Side-chain changes in an antibody Fv against glutaredoxin

The target is glutaredoxin from Pseudomonadota, with this sequence: MTNVIMYKTPICPYCTKAKGLLQRKGITNITEIDISTSDALREEMLTRSGGRKTVPQIFIGSTHVGGCDDLYELDRQGGLDKLLEGLSSNALK

The starting antibody Fv is: VH: QITLKESGPTLVKPTQTLTLTCTVSGFSLTDYDVNWIRQPPGKALEWLGVIAIEGETYYNAAFMSRLTITKDNSKNQVVLTMNNMDPVDTATYYCARSMMEGEGIGMDYWGQGTLVTVSS VL: DIQMTQSPSSLSASVGDRVTITCKASQDVGYYVAWYQQKPGKAPKLLIYDADTRLTGVPDRFSGSGYGTDFTFTISSLQPEDIATYFCQQMFSSSLTFGQGTKLEIK

Modelled complex:
């Protein structure tokens, strides 16, 4: 299982957009956490994101990327490819 | 200019299948979700369902056995199909897109609506 | 499904009045509530999203507040053009349910 986690709601246009980018980068095993199913999962997202209330919230390894706009900006800056390569490097240790 | 426009029959008979087409302009169906909503005369709005950017669909449980939403990105069309129509299904039918502003959640552009009457 | 219950069902107010409409969700929906204005014979227009955020171009007399189950929509100084039915909608679950609406009339 990849270390890519996305907190979402069932009907979430920005979650779909973010998932699309990750899939184009070759990430097929995204762990999607539907916060509408449990108050505990919503509290988990709030805690891990430092209080961010919106979905999606995206984690790659231990890094909190943020929401969809943050993911796309990270990619535009070249940082997303670098972060995803870090997952592969750790797997080779 | 962003527009959505509903088209299709204005009169159907009970038990017939309704097919409505939402034609969009000023945005791409590859970038925005599109919803269908209806409103019986003088009554509340009822959300019917949505088709997402990647083609996934979600339906109101009350209608999901009779309801299909499809789309053709190249034609800028979203199609609602509703089987086994009944006089209680008489309503104005709207299509509306989901917003992509500020990661907000809401339906920011709506079609003008089309009234569908179901009667013998 | 999550039920959205609006209060009141209708009201009549004078130009310049402060108008308050409430919406109660049957379960916690966080901030995932939108408010729409529907004028007679027209499609709804989005005014407020994420419970409290005005859509660009919406006059600042319109505001929203709330989190969880209790939501409020306010018109700070009612104008003649605000005659409409107002709807809340939850956007949290797999079924995006609307409130039953509040019909606003001006005396």
């Amino acid at each position: 299982m990849t270390n890519v986690i996305m907190y979402k709601t069932p009907i979430c246009p920005y979650c779909t957009k973010a998932k699309g980018l990750l899939q184009r980068k070759g990430i097929t095993n995204i762990t999607e956490i539907d916060i509408s199913t449990s108050d505990a999962l919503r509290e988990e997202m709030l805690t891990r994101s430092g209080g961010r209330k919106t979905v999606p919230q995206i984690f790659i390894g231990s890094t909190h990327v943020g929401g969809c706009d943050d993911l796309y900006e990270l990619d535009r800056q070249g940082g997303l490819d670098k972060l995803l390569e870090g997952l592969s490097s750790n797997a080779l240790k | 200019q962003i527009t959505l426009k509903e088209s299709g029959p204005t009169l159907v008979k009970p038990t017939q299948t309704l097919t409505l087409t939402c034609t969009v302009s000023g945005f791409s169906l590859t970038d925005y979700d599109v919803n269908w909503i209806r409103q019986p005369p003088g009554k509340a709005l009822e959300w019917l369902g949505v088709i997402a950017i990647e083609g996934e669909t979600y339906y109101n449980a009350a209608f999901m056995s009779r309801l299909t939403i499809t789309k053709d990105n190249s034609k800028n069309q979203v199609v609602l199909t509703m089987n086994n129509m009944d006089p209680v299904d008489t309503a104005t039918y709207y299509c509306a897109r989901s917003m992509m502003e500020g990661e907000g959640i809401g339906m920011d552009y709506w079609g003008q609506g089309t009234l569908v009457t179901v009667s013998s | 499904d999550i039920q959205m219950t609006q209060s009141p069902s209708s009201l009549s107010a004078s130009v310049g009045d402060r108008v308050t409409i409430t919406c109660k969700a049957s379960q916690d929906v966080g901030y995932y509530v939108a408010w729409y204005q529907q004028k007679p014979g027209k499609a709804p227009k989005l005014l407020i999203y994420d419970a409290d955020t005005r859509l660009t171009g919406v006059p600042d007399r319109f505001s929203g507040s709330g989190y969880g189950t209790d939501f409020t929509f306010t018109i700070s100084s009612l104008q003649p053009e605000d005659i409409a039915t107002y709807f809340c909608q939850q956007m949290f679950s797999s079924s995006l349910t609307f409130g039953q609406g509040t019909k606003l009339e001006i005396k």

Every structure and every effect on binding described here comes from computation, and none has been measured.

The first candidate, H:M100→N, leaves the Fv a far weaker predicted binder. (H: and L: mark the binder's heavy and light chains, each numbered sequentially, and unprefixed residues belong to the target.) In the starting design, this CDR-H3 methionine rests against P13, Y14 and K17, while its backbone hydrogen-bonds to Y14. With asparagine, the complex cannot be modelled reliably. A short polar amide is probably a poor substitute for a long nonpolar chain beside proline and tyrosine rings. The starting design remains the current lead.

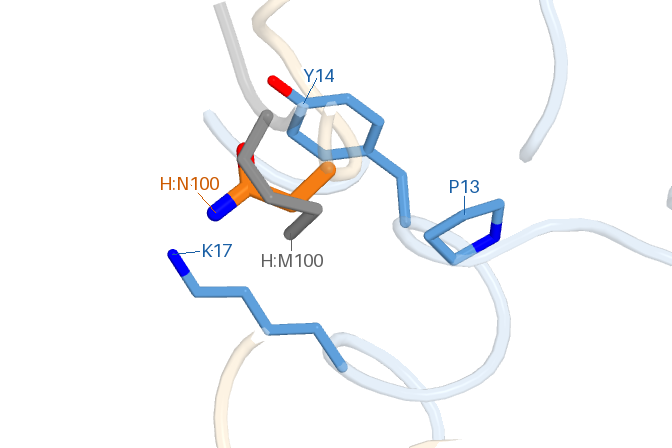
H:M100→N laid onto the earlier design's pose, with the old side chain gray, the new one orange, and target residues P13, Y14 and K17 blue. Throughout, dashed lines are the polar contacts of just the one model drawn; only those that persist from model to model count as bonds in the text.

Carrying L:L96→V, the Fv is predicted to bind about as well as the current lead. The CDR-L3 leucine sits against I11, which the shorter valine only grazes. Meanwhile L:M91 picks up contact with I11, perhaps compensating. H:E103 also gains contact with T54, while losing its contact with Y14 and its hydrogen bonds to the backbone of C68 and D69. The rearrangement brings no net benefit, and leucine stays.

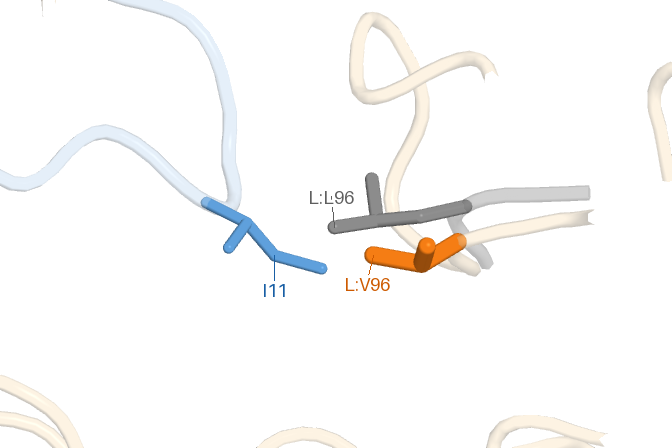
L:L96→V beside target residue I11.

Against the current lead, the L:S94→R candidate roughly ties on computed affinity. Serine and arginine both touch P10 from this CDR-L3 position. The much longer, positively charged side chain finds no additional partner, which may be why it makes so little difference. The mutation is not kept.

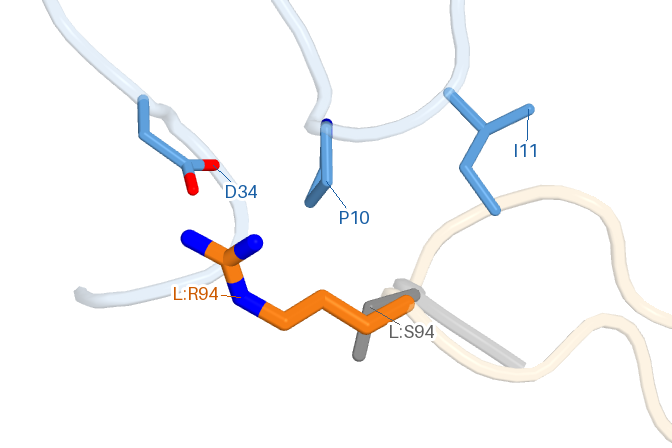
L:S94→R with target residues P10, I11 and D34.

Given L:Y32→E, predicted binding drops. The CDR-L1 tyrosine lies against V55 and hydrogen-bonds to the backbone of K53. The glutamate candidate has no trustworthy bound structure, so any explanation rests on what is removed. Glutamate lacks the ring to cover a valine, and its charged carboxylate cannot donate a hydrogen bond as a hydroxyl can. Tyrosine stays.

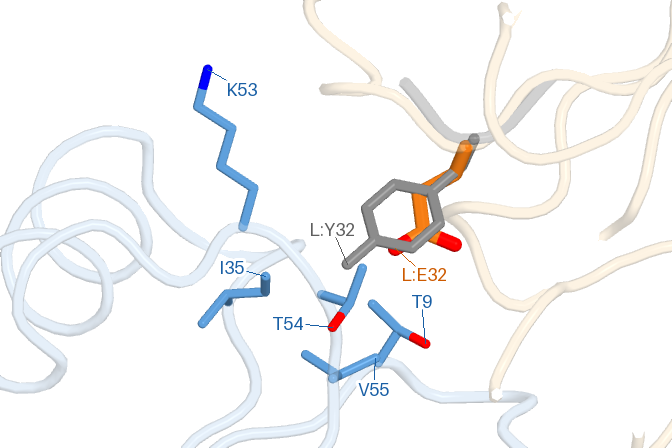
L:Y32→E with target residues T9, I35, K53, T54 and V55.

Where H:M100→W is made, modelled affinity falls, though less steeply than with asparagine. The placement of this candidate is too uncertain to say whether methionine's contacts with P13, Y14 and K17 survive. Tryptophan offers plenty of nonpolar surface, so the result suggests that shape matters too: a rigid double ring may not settle where a flexible chain does. The current lead is unchanged.

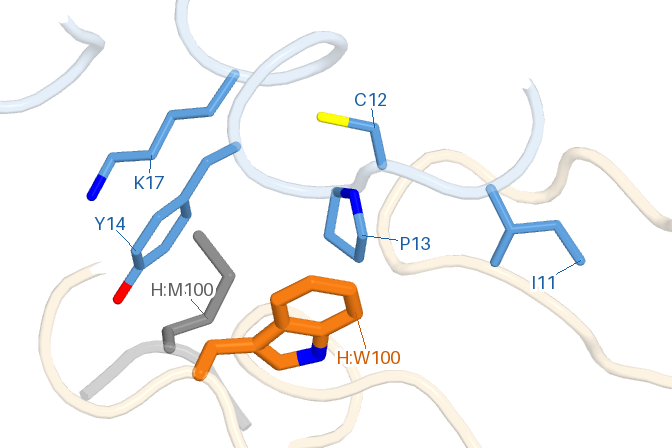
H:M100→W with target residues I11, C12, P13, Y14 and K17.

Swapped into the current lead, H:M100→D severely impairs predicted binding. Again no dependable arrangement of the complex emerges. One might expect aspartate to pair with K17, but any such attraction appears insufficient. Like asparagine, it is probably too short and polar to replace methionine against P13 and Y14, and it is set aside.

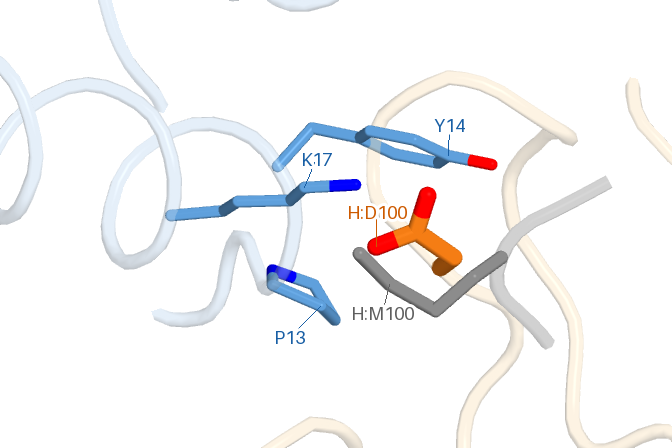
H:M100→D laid onto the earlier design's pose, with target residues P13, Y14 and K17.

H:S98→K makes the Fv a much weaker binder in the prediction. This CDR-H3 serine only just reaches P13, and the lysine candidate cannot be positioned on the target with confidence. A plausible cause is that lysine brings a charge close to the nonpolar proline ring, where it would lose surrounding water without finding a partner. The mutation is dropped.

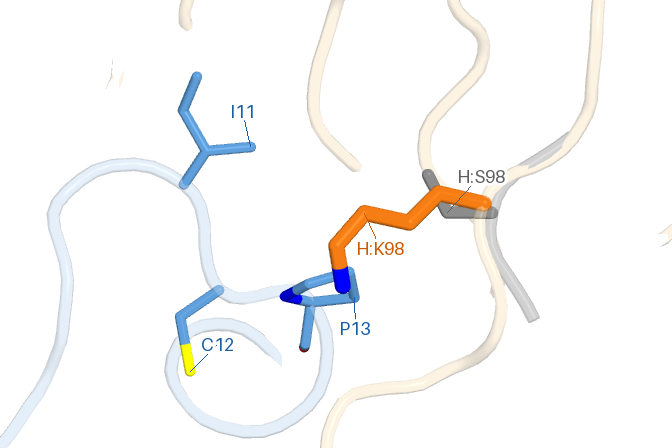
H:S98→K laid onto the earlier design's pose, with target residues I11, C12 and P13.

Carrying H:E54→D, the Fv is expected to bind far more strongly than the current lead. This CDR-H2 residue lies against T16, on a target helix, both before and after, so the contacts do not explain the gain. Aspartate keeps the negative charge with one fewer methylene group. It might fit more easily or give up less freedom on binding, but that is conjecture. This candidate becomes the current lead.

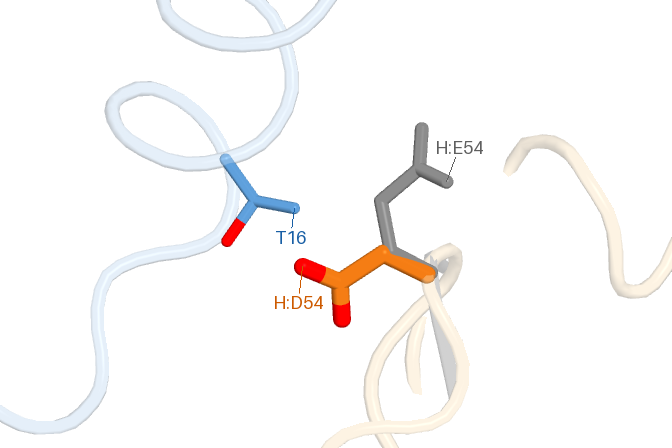
H:E54→D beside target residue T16.

Against the new lead, L:G30→S comes out about even on predicted affinity. Glycine and serine alike make only glancing contact with R42 from CDR-L1. Elsewhere, H:V50 loses its contact with I11 and H:E103 its contact with Y14, without an evident cost. Individual contacts can thus come and go between models while the overall result holds. Glycine is retained.

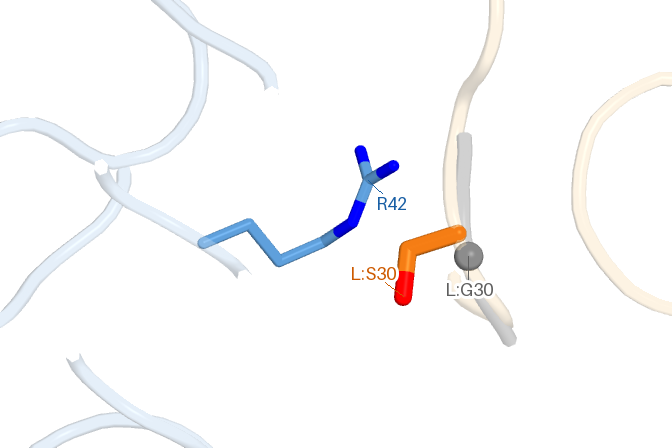
L:G30→S beside target residue R42.

Computed binding, given H:Y58→F, stays about level. Both rings cover P10 and I11 from CDR-H2. The tyrosine hydrogen-bonds to the backbone of P10 in the starting design, but that bond is absent from the model of the current lead. The ring therefore seems to do most of the work here, with the hydroxyl dispensable. The current lead keeps tyrosine.

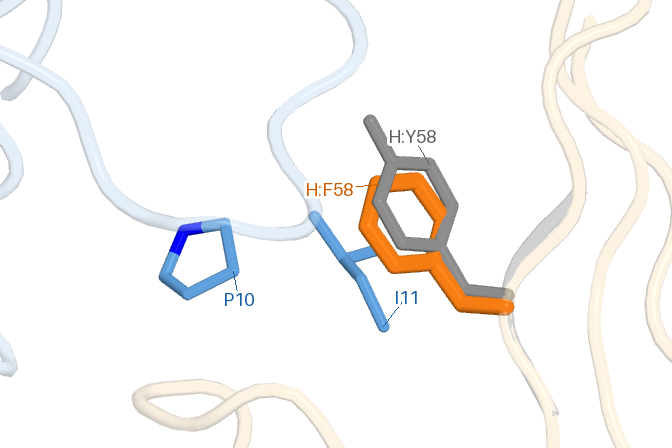
H:Y58→F with target residues P10 and I11.

Where L:F92→N is made, predicted affinity falls sharply. The CDR-L3 phenylalanine spans T9 in a target loop and I35 and S36 in a helix. No reliable complex is obtained with asparagine. A small amide probably cannot bridge those two segments or shelter the isoleucine as a broad hydrophobic ring does, and phenylalanine stays.

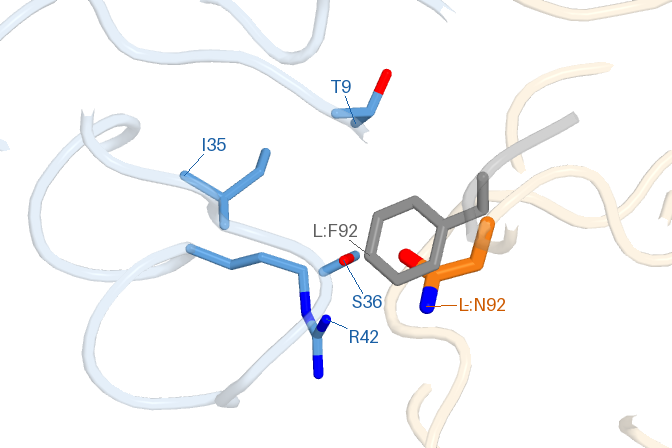
L:F92→N with target residues T9, I35, S36 and R42.

Swapped into the current lead, now alongside H:D54, H:M100→D again greatly weakens modelled binding. This time the new contacts can be read. Aspartate makes a hydrogen bond to Y14, but methionine's packing against P13, Y14 and K17 is gone, as are the backbone hydrogen bonds from H:M100 and H:E101 to Y14. The new polar contact apparently cannot repay the loss of both side-chain packing and the loop's backbone grip. Methionine is retained.

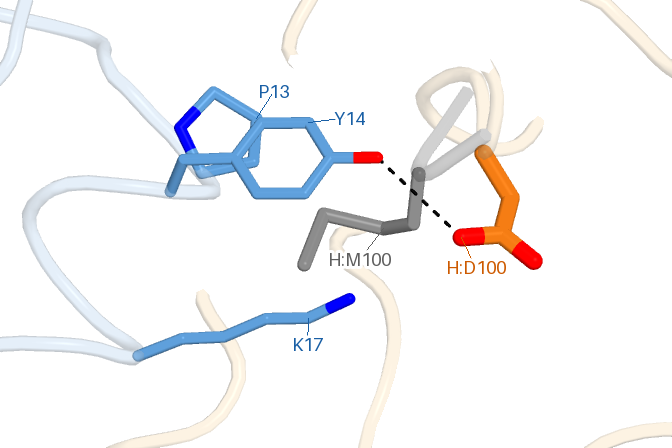
H:M100→D with target residues P13, Y14 and K17.

H:V50→M leaves the Fv a weaker predicted binder. Either residue contacts I11 from CDR-H2, and the candidate even gains hydrogen bonds from L:Y31 to the backbone of K53 and T54, so the contacts do not account for the decline. Because H:W47, H:Y58 and L:L96 also gather around I11, a longer side chain may crowd the site. Valine stays.

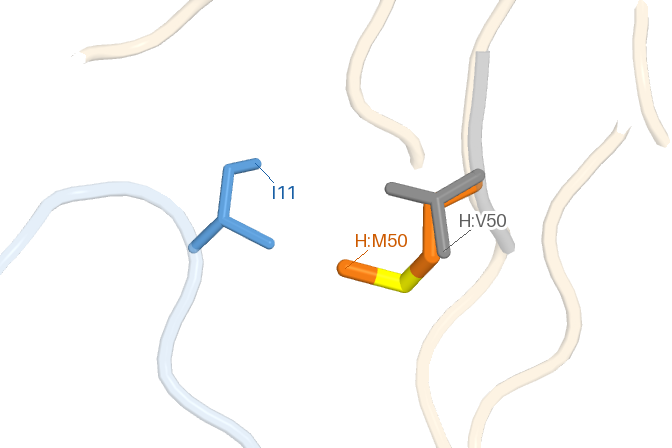
H:V50→M beside target residue I11.

Carrying L:Y31→L, the Fv is predicted to be a stronger binder than the current lead. The CDR-L1 tyrosine leans on K53 and T54, whereas leucine touches only T54. Across the interface, H:E103 gains packing against C68, and the backbone of H:G102 loses a hydrogen bond to Y14. These mixed changes offer no clear cause, although a smaller side chain might let the Fv seat more comfortably against this target loop. The mutation joins H:E54→D in the current lead.

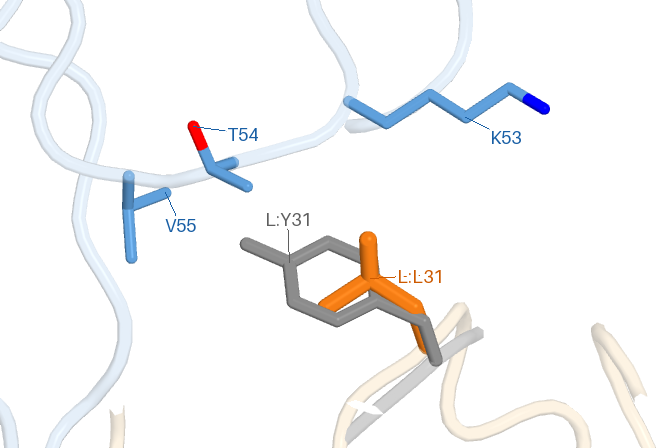
L:Y31→L with target residues K53, T54 and V55.

Against the current lead, the H:S98→M candidate wins on computed affinity. Where serine scarcely reaches P13, methionine packs against it, and H:I105 now contacts the same proline. Compare lysine, which is similarly long and flexible but fares far worse than serine in the starting design. Together the two suggest that there is room to fill beside P13, provided the side chain is nonpolar. The mutation is carried forward.

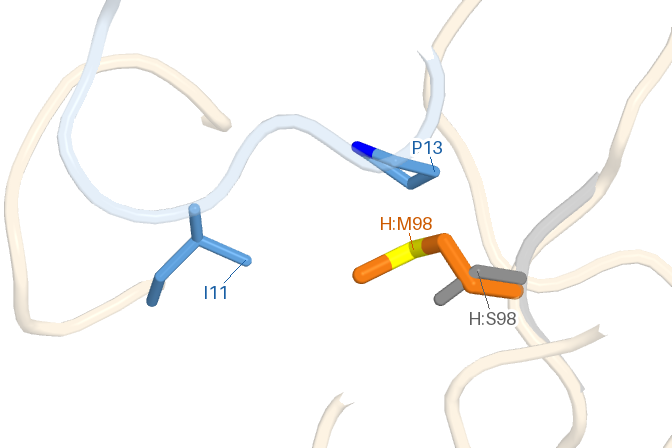
H:S98→M with target residues I11 and P13.

The best design of the series combines H:E54→D, H:S98→M and L:Y31→L. Its interface is modelled with confidence, and it is predicted to bind far better than the starting design. Its sequence is: VH: QITLKESGPTLVKPTQTLTLTCTVSGFSLTDYDVNWIRQPPGKALEWLGVIAIDGETYYNAAFMSRLTITKDNSKNQVVLTMNNMDPVDTATYYCARMMMEGEGIGMDYWGQGTLVTVSS VL: DIQMTQSPSSLSASVGDRVTITCKASQDVGLYVAWYQQKPGKAPKLLIYDADTRLTGVPDRFSGSGYGTDFTFTISSLQPEDIATYFCQQMFSSSLTFGQGTKLEIK

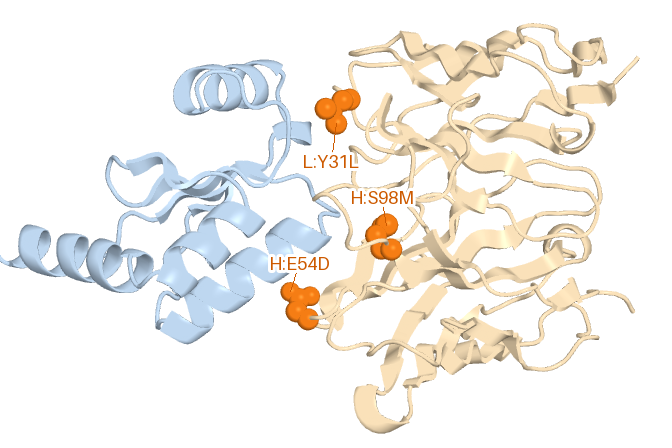
The whole final complex, with the target pale blue, the binder pale orange, and the side chains that differ from the start as orange spheres.

Against this target, the predictions favor well-fitted nonpolar cover over P10, I11, P13 and Y14. Methionine is the best residue tried at both H:98 and H:100, and the CDR-H3 backbone supplies hydrogen bonds to Y14. Around I11, valine is preferred to methionine at H:50, either tyrosine or phenylalanine serves at H:58, and either leucine or valine serves at L:96. The light chain also appears to depend on the ring of L:F92 across T9, I35 and S36, and on L:Y32, which hydrogen-bonds to the backbone of V55 in the final model.

The predictions also favor aspartate over glutamate at H:54 beside T16, and leucine over tyrosine at L:31 beside T54, although the reasons are unclear. L:30 and L:94 tolerate the substitutions tried without benefiting. The changes to avoid are those that put a charge or a short polar group at the main packing sites: lysine at H:98, asparagine or aspartate at H:100, glutamate at L:32 and asparagine at L:92. Extra nonpolar bulk helps predicted binding at H:98, where there seems to be space to fill, and hurts it at H:50 and H:100, where the existing side chains already meet the target.